# Reading an antibody interface on a Hymenobacter DUF5034 protein

The target is a DUF5034 domain-containing protein from Hymenobacter, possibly just one domain of it, and the binder is an antibody Fv.

Target sequence: MDHTPMNHTRKMLLLGGLLLGLPACNDCGPFKQQYIDVNEARVLTERHRPGTSVVVVGAGETVAATELRLQLLLLGPAYSAVSERAGGFAAVACEPADPQYTETVDSLRVSSRYSFDATHPAGTSLNDLIQTDNGMSSLTDLLRTPQPVGRIRNERLRLAQAPASAGPQQFRVRVHLTNGEVYIVETPVLNVTP

Starting design: VH: EVQLQQSGAELVRPGALVKLSCKASGFTFTGRIMHWVKQRPEQGLELIGWILPIDSETIYDPKFQDKASITADTSSNTAYLQLSSLTSEDTAVYYCARTFNRSLNYWGQGTTLTVSS VL: DIKMTQSPSSMSASLGESVTITCKASRDVKKFLSWYQQKPWKSPKTLIYYADKLLDGVPSRFSGSGSGQDYSLTISSLESDDTATYYCLQGYTDPWTFGSGTKLELK

Predicted complex (target, then binder):
Amino acid sequence: MDHTPMNHTRKMLLLGGLLLGLPACNDCGPFKQQYIDVNEARVLTERHRPGTSVVVVGAGETVAATELRLQLLLLGPAYSAVSERAGGFAAVACEPADPQYTETVDSLRVSSRYSFDATHPAGTSLNDLIQTDNGMSSLTDLLRTPQPVGRIRNERLRLAQAPASAGPQQFRVRVHLTNGEVYIVETPVLNVTP
Amino acid sequence: EVQLQQSGAELVRPGALVKLSCKASGFTFTGRIMHWVKQRPEQGLELIGWILPIDSETIYDPKFQDKASITADTSSNTAYLQLSSLTSEDTAVYYCARTFNRSLNYWGQGTTLTVSS
Amino acid sequence: DIKMTQSPSSMSASLGESVTITCKASRDVKKFLSWYQQKPWKSPKTLIYYADKLLDGVPSRFSGSGSGQDYSLTISSLESDDTATYYCLQGYTDPWTFGSGTKLELK
Repeated sequence: MDHTPMNHTRKMLLLGGLLLGLPACNDCGPFKQQYIDVNEARVLTERHRPGTSVVVVGAGETVAATELRLQLLLLGPAYSAVSERAGGFAAVACEPADPQYTETVDSLRVSSRYSFDATHPAGTSLNDLIQTDNGMSSLTDLLRTPQPVGRIRNERLRLAQAPASAGPQQFRVRVHLTNGEVYIVETPVLNVTP
Repeated sequence: EVQLQQSGAELVRPGALVKLSCKASGFTFTGRIMHWVKQRPEQGLELIGWILPIDSETIYDPKFQDKASITADTSSNTAYLQLSSLTSEDTAVYYCARTFNRSLNYWGQGTTLTVSS
Repeated sequence: DIKMTQSPSSMSASLGESVTITCKASRDVKKFLSWYQQKPWKSPKTLIYYADKLLDGVPSRFSGSGSGQDYSLTISSLESDDTATYYCLQGYTDPWTFGSGTKLELK
């Protein structure tokens, strides 16, 4: 049995530890490595403006395309297993290593129920104009290769282009995992302005 | 049980268009990536492209971009490969295959296409 | 495109011997490498996925190994039924690409 999912659609299981601490640190380990088995996806719609707090926007609200972020969340229960990788060392205090995600995303598609512009009619992929929040590559380029869930799980996505005109948008995000699992989530209907 | 049943052999003329089918059963068709694979006589295997039926996302090998069109009908659990502007180089066996963990874990029986004047 | 260099192109071996077939990828494929067996006039049959995992029902005399760019399929204790052409496939980046195949014959 591997520390990753079994041969078909089943979700599966993996450890770590530290030796060293401050003189006052008691019972610092060993820590079992925590793993997360994705069973849910969510998408939040956020407005990002320089110098202001991030705001979650809801149904019917207006947001400029340049300010809109789609926050993807991949969620699931944690479990403990024997790790093939050693845990990290914390310089200040004893603490367990962050949870690891054993699953892999092999495609991710963003679309809208409404036409976005002349080359993106309703229901078609928007991946060529969606970028990671660091802005360096399109979602199309990122997903030429499979991506670990840990790389993707809380990614903020932004529009590289505005819609052709102000109007309703309802984004659909479809995540496909290499084990064959599919997650589809939709945003509220928003009024997105150029 | 998983089954991929492909359409029967085709004999066609150069320049024609053909549509090959792959009917799936025994699994949730909409959630599984389906590939099409070409094998010319006495040659190796080439991937043409794939489709995810739930939203019809497709990816093609660039050499087939203008040759092939992959579609799926989720009401009949059937994937299709359409080949256009046929030449003798399109004479081959064509397989459909289901993907798991970025590998091809179930294969159809193959469809022989012969392009002959 | 990732190029897969598979070797040897053909080989002969005796019953009971062990043989190893190799595939080298032009880039790291992160263990997204699979092995297939094809007999004349038949569809390919999947042996190994994710570099080293046997598909259910595949005999344990087949094993896979490797990481990064270098992968191998080993067949121990060859049987007459192992006469076939073997292919590797990288499934890391689109388009996925097959190796050119290795024809295995028993002496």

Every structure here is a model, and every binding outcome is a prediction drawn from it, not a measurement. Numbering runs sequentially along each chain, not by an antibody scheme. Binder residues are marked heavy-chain or light-chain; unmarked residues belong to the target.

The starting design sits across several target strands and their neighboring loops. In CDR-H1, heavy-chain G31 and I33 meet H176, and heavy-chain R32 hydrogen-bonds to the N179 backbone. In CDR-H2, heavy-chain L52 and I54 rest against R174, H176 and I184, while heavy-chain D55 and E57 face R109, R174 and S107. CDR-H3 reaches D106, P146, T178 and N179, and the light chain covers R144 through P146.

Each round compares a variant with the working design, the best one so far.

## 1. Light-chain D94E

Light-chain D94, in CDR-L3, only grazes the helical residue R144. The predicted effect of D94E is to strengthen binding, so the swap enters the working design.

The glutamate lies against R144, and their backbones form a hydrogen bond, while light-chain T93 gives up its own bond to that backbone. No salt bridge appears, so the extra methylene probably helps through reach and fit.

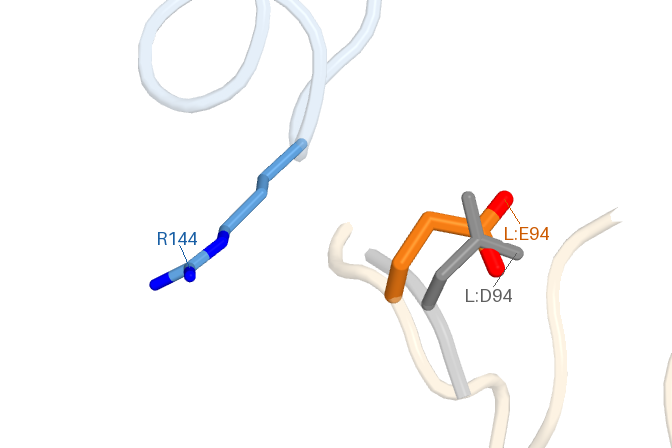
Light-chain D94E beside R144, with the old side chain gray, the new one orange and target residues blue. Each close-up shows one of several predicted models, with close polar atoms joined by dashes; the description keeps to bonds found in a majority of the models.

## 2. Heavy-chain N101T and R102L

Both positions lie in CDR-H3. Heavy-chain N101 pairs backbone to backbone with T178, and heavy-chain R102 lies against D106, P146 and T178. Benchmarked against the working design, the variant ranks far lower for predicted binding and is dropped.

The model cannot place it reliably, so there are no new contacts to read. Losing a positive charge near D106 is a plausible cause, but this round cannot separate the swaps.

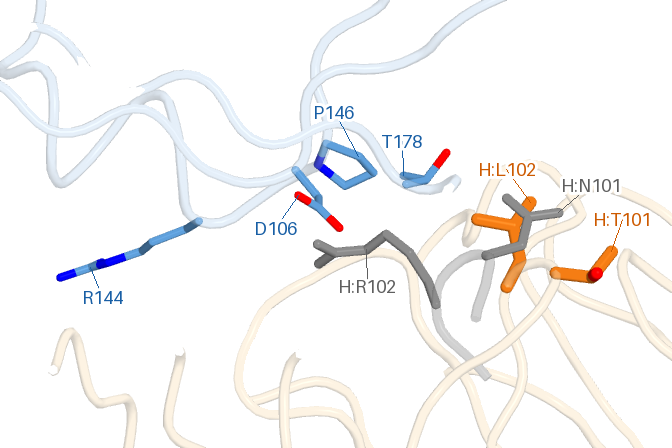
Heavy-chain N101T and R102L, overlaid on the earlier pose near D106, R144, P146 and T178.

## 3. Heavy-chain N101T with light-chain Y92F and E94R

Heavy-chain N101 bonds to the T178 backbone. In CDR-L3, light-chain Y92 covers T145 and P146, and light-chain E94 meets R144. The variant is predicted to engage the target much less strongly, and the working design stands.

Surprisingly, the backbone bonds and ring packing survive. The new arginine and heavy-chain R102 both form salt bridges with D106, though heavy-chain E57 loses its bond to S107. Placing a positive charge beside R144 may be costly, but the contacts do not explain so large a drop.

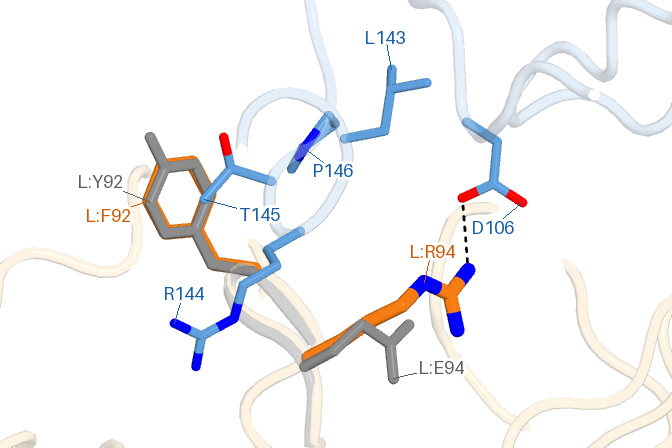
Light-chain E94R and Y92F near D106, R144, T145 and P146.

## 4. Heavy-chain D55E and light-chain Y92T

Heavy-chain D55, in CDR-H2, forms salt bridges with R109 and R174, while light-chain Y92 rests on T145 and P146. Together, the swaps weaken predicted binding sharply, and neither is kept.

No dependable pose emerges. Glutamate preserves the charge but moves it outward, and threonine removes a broad ring from the proline surface. Either change could be responsible.

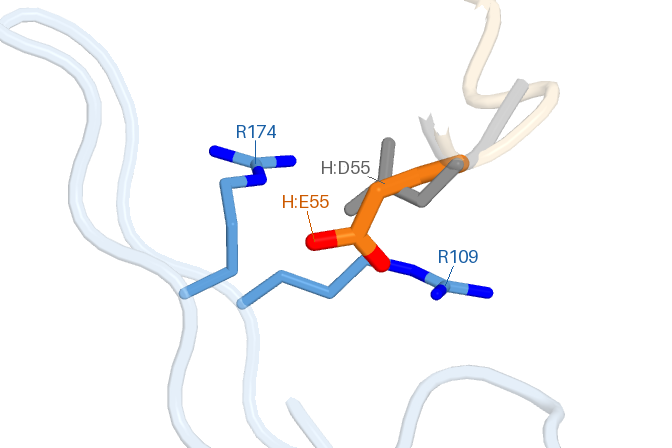
Heavy-chain D55E, overlaid on the earlier pose beside R109 and R174.

## 5. Heavy-chain R102L

This time heavy-chain R102, which touches D106, P146 and T178, changes alone. Against the working design, R102L ranks far lower for predicted binding, so arginine stays.

Again the binder has no well-defined placement. This swap is enough to account for round 2, without showing that heavy-chain N101T is harmless. Leucine is shorter, branched and uncharged, and probably cannot both cover P146 and complement the acidic D106.

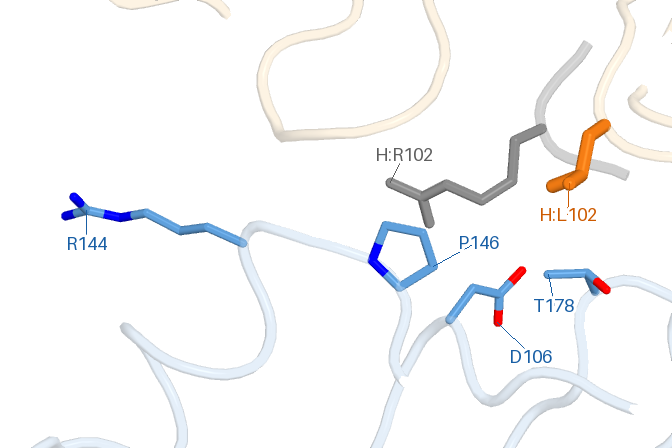
Heavy-chain R102L, overlaid on the earlier pose among D106, R144, P146 and T178.

## 6. Heavy-chain F100V and light-chain T93S

Heavy-chain F100, in CDR-H3, leans on N179, and light-chain T93, in CDR-L3, touches T145. The variant is expected to engage the target about as strongly as the working design, which is retained.

Valine merely brushes T178 and N179, as serine does R144 and T145. Elsewhere, heavy-chain R102 gains a salt bridge with D106, and heavy-chain D55 loses its bridge with R109. Either the original packing contributes little or these shifts offset one another.

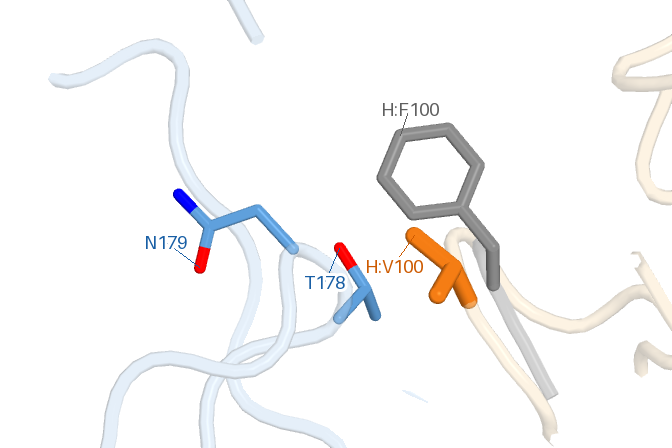
Heavy-chain F100V next to T178 and N179.

## 7. Heavy-chain L52Y and D55Y

In CDR-H2, heavy-chain L52 sits against R174 and H176, and heavy-chain D55 pairs with R109 and R174. The modeled effect of the two tyrosines is to weaken binding greatly, and both are discarded.

The model finds no convincing arrangement. Two bulky rings may crowd the strands, and the aspartate's charge is gone as well.

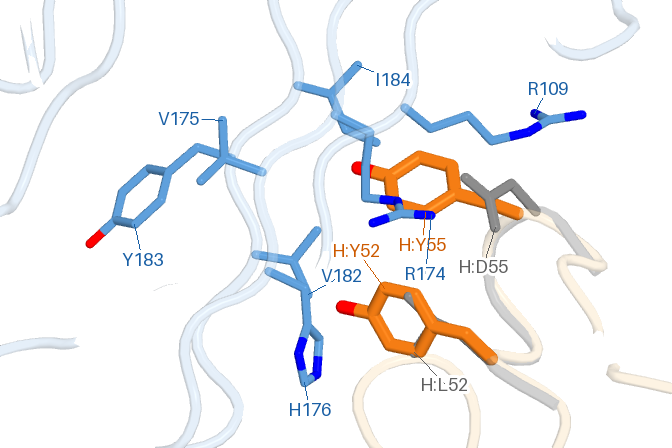
Heavy-chain L52Y and D55Y, overlaid on the earlier pose near R109, R174, H176 and I184.

## 8. Heavy-chain G31A with light-chain F32W and T93L

Heavy-chain G31 bonds to H176 through its backbone. Light-chain F32, in CDR-L1, touches P146, and light-chain T93 touches T145. Benchmarked against the working design, the variant ranks higher for predicted binding, and all three swaps carry forward.

Alanine keeps the backbone bond. Tryptophan spreads across T104, P146 and T178, and leucine reaches both R144 and T145. Broader coverage of the surface is a reasonable explanation, although no single swap can take the credit.

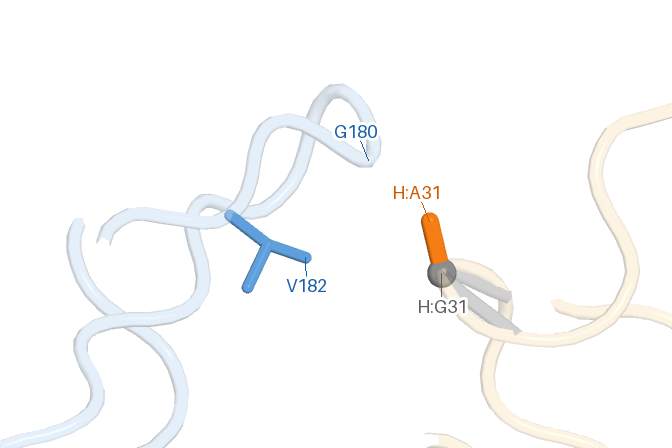
Heavy-chain G31A near G180 and V182.

## 9. Heavy-chain E57S

Heavy-chain E57, in CDR-H2, has a hydrogen bond to S107 and a salt bridge with R174. The E57S variant is predicted to engage the target far less strongly, so glutamate remains.

Its pose is too uncertain to interpret. Serine can form hydrogen bonds, but it is short and neutral, which suggests that this position needs charge, reach or both to meet R174.

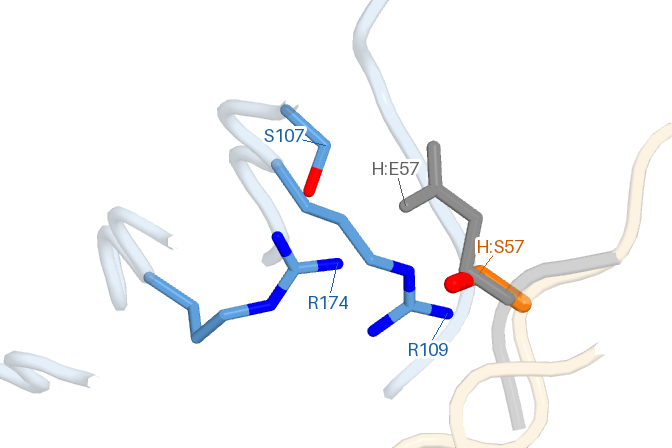
Heavy-chain E57S, overlaid on the earlier pose by S107, R109 and R174.

## 10. Heavy-chain T99R and F100L

In CDR-H3, heavy-chain T99 makes no lasting target contact, and heavy-chain F100 rests on N179. The pair strengthens predicted binding, and both swaps join the working design.

The new arginine lies against D106 and forms a salt bridge with it, while leucine maintains the N179 contact. Heavy-chain R102 trades its packing on D106 for a salt bridge and a hydrogen bond to that residue's backbone. Heavy-chain E57 loses its bond to S107, and heavy-chain N101 loses one to T178 but keeps the backbone pairing. Better charge pairing around D106 probably outweighs these losses, though neither swap is tested alone.

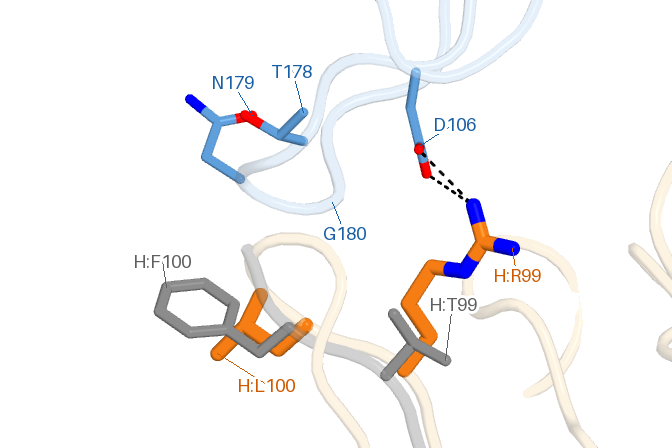
Heavy-chain T99R and F100L near D106, T178, N179 and G180.

## 11. Heavy-chain D55Y

Heavy-chain D55, the salt-bridge partner of R109 and R174, now changes by itself. Compared with the working design, D55Y ranks far lower for predicted binding and is set aside.

Tyrosine lies against both arginines but cannot form salt bridges. Packing also disappears between heavy-chain I33 and H176, heavy-chain I54 and I184, and light-chain E94 and R144. The ring seems to sacrifice charge pairing and disturb the wider fit, consistent with round 7.

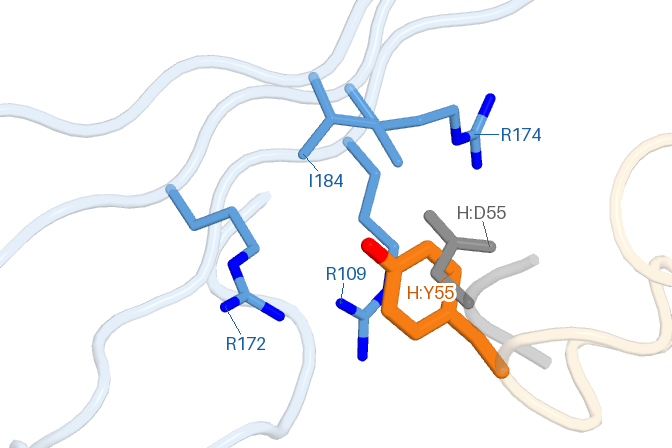
Heavy-chain D55Y with R109, R172, R174 and I184.

## 12. Heavy-chain R99H and N101Y

Heavy-chain R99 forms a salt bridge with D106, and heavy-chain N101 pairs with the T178 backbone. The variant is expected to engage the target less strongly, so the working design is unchanged.

Histidine still touches D106 but offers only a hydrogen bond. Tyrosine keeps the backbone pairing and adds packing on T178 and N179. Histidine is mostly uncharged at neutral pH, so the missing salt bridge is the likelier cause, although the tyrosine may contribute.

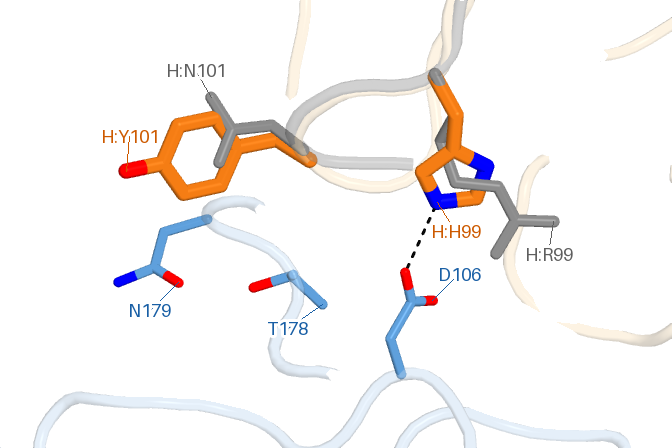
Heavy-chain R99H and N101Y around D106, T178 and N179.

## 13. Heavy-chain R102P with light-chain Y92H and L93S

Heavy-chain R102 bonds with D106 and lies against P146 and T178. Light-chain Y92 and L93 together cover R144 through P146. These swaps weaken predicted binding severely, and none is kept.

No trustworthy pose results. Proline removes the charge and constrains the loop backbone, while the light-chain swaps shrink the packing surface. Round 5 makes the loss of arginine a natural suspect, without clearing the others.

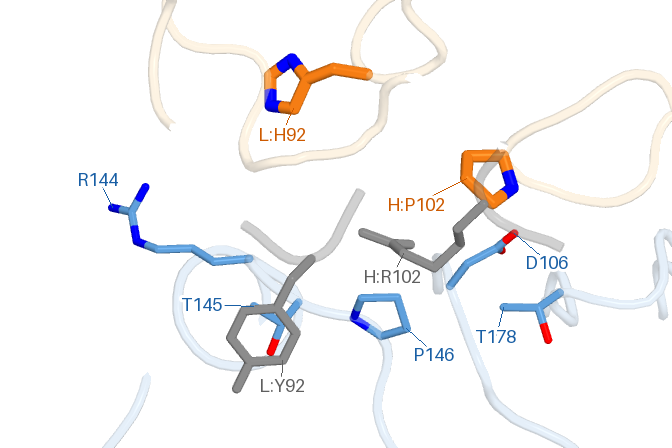
Heavy-chain R102P and light-chain Y92H, overlaid on the earlier pose near D106, R144, T145, P146 and T178.

## 14. Light-chain W32H

Light-chain W32 spans T104, P146 and T178. Benchmarked against the working design, W32H ranks about equally for predicted binding, and tryptophan is retained.

Histidine touches only P146, as the original phenylalanine did. A ring against the proline may therefore be sufficient, which cautions against crediting tryptophan's extra contacts for round 8.

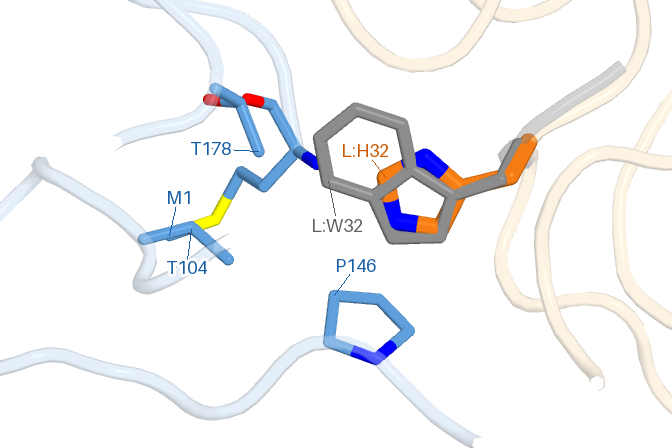
Light-chain W32H near T104, P146 and T178.

## What this target wants from a binder

The best design is the one reached in round 10, carrying heavy-chain G31A, T99R and F100L and light-chain F32W, T93L and D94E. Its predicted binding is far better than that of the starting design, and its interface is modeled with confidence.

Final design: VH: EVQLQQSGAELVRPGALVKLSCKASGFTFTARIMHWVKQRPEQGLELIGWILPIDSETIYDPKFQDKASITADTSSNTAYLQLSSLTSEDTAVYYCARRLNRSLNYWGQGTTLTVSS VL: DIKMTQSPSSMSASLGESVTITCKASRDVKKWLSWYQQKPWKSPKTLIYYADKLLDGVPSRFSGSGSGQDYSLTISSLESDDTATYYCLQGYLEPWTFGSGTKLELK

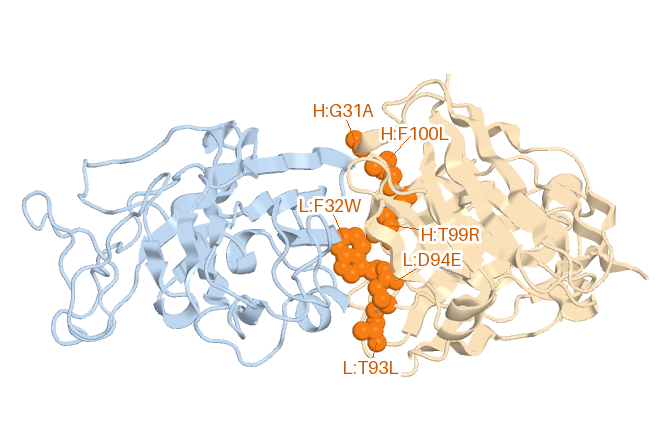
The final complex, with the target pale blue, the binder pale orange and side chains that differ from the start as orange spheres.

The predictions favor matching two oppositely charged patches. R109 and R174 call for acidic partners, heavy-chain D55 and E57, while D106 is best met by long, positive side chains, heavy-chain R99 and R102. Single swaps give the clearest support for heavy-chain positions 55, 57 and 102.

Around these patches, the favored design places aliphatic heavy-chain I33, L52 and I54 over R174, H176 and I184, with backbone bonds from heavy-chain A31 to H176 and heavy-chain N101 to T178. Light-chain Y92 and L93 cover R144 through P146, and light-chain position 94 prefers glutamate to aspartate beside R144. Light-chain position 32 accepts rings of different sizes, and heavy-chain position 100 appears to tolerate several hydrophobic side chains.

The predictions argue against replacing the charged anchors with neutral residues or putting a bulky ring at heavy-chain position 55. Changing light-chain Y92 or placing arginine at light-chain position 94 also looks risky, though that evidence comes only from combined swaps.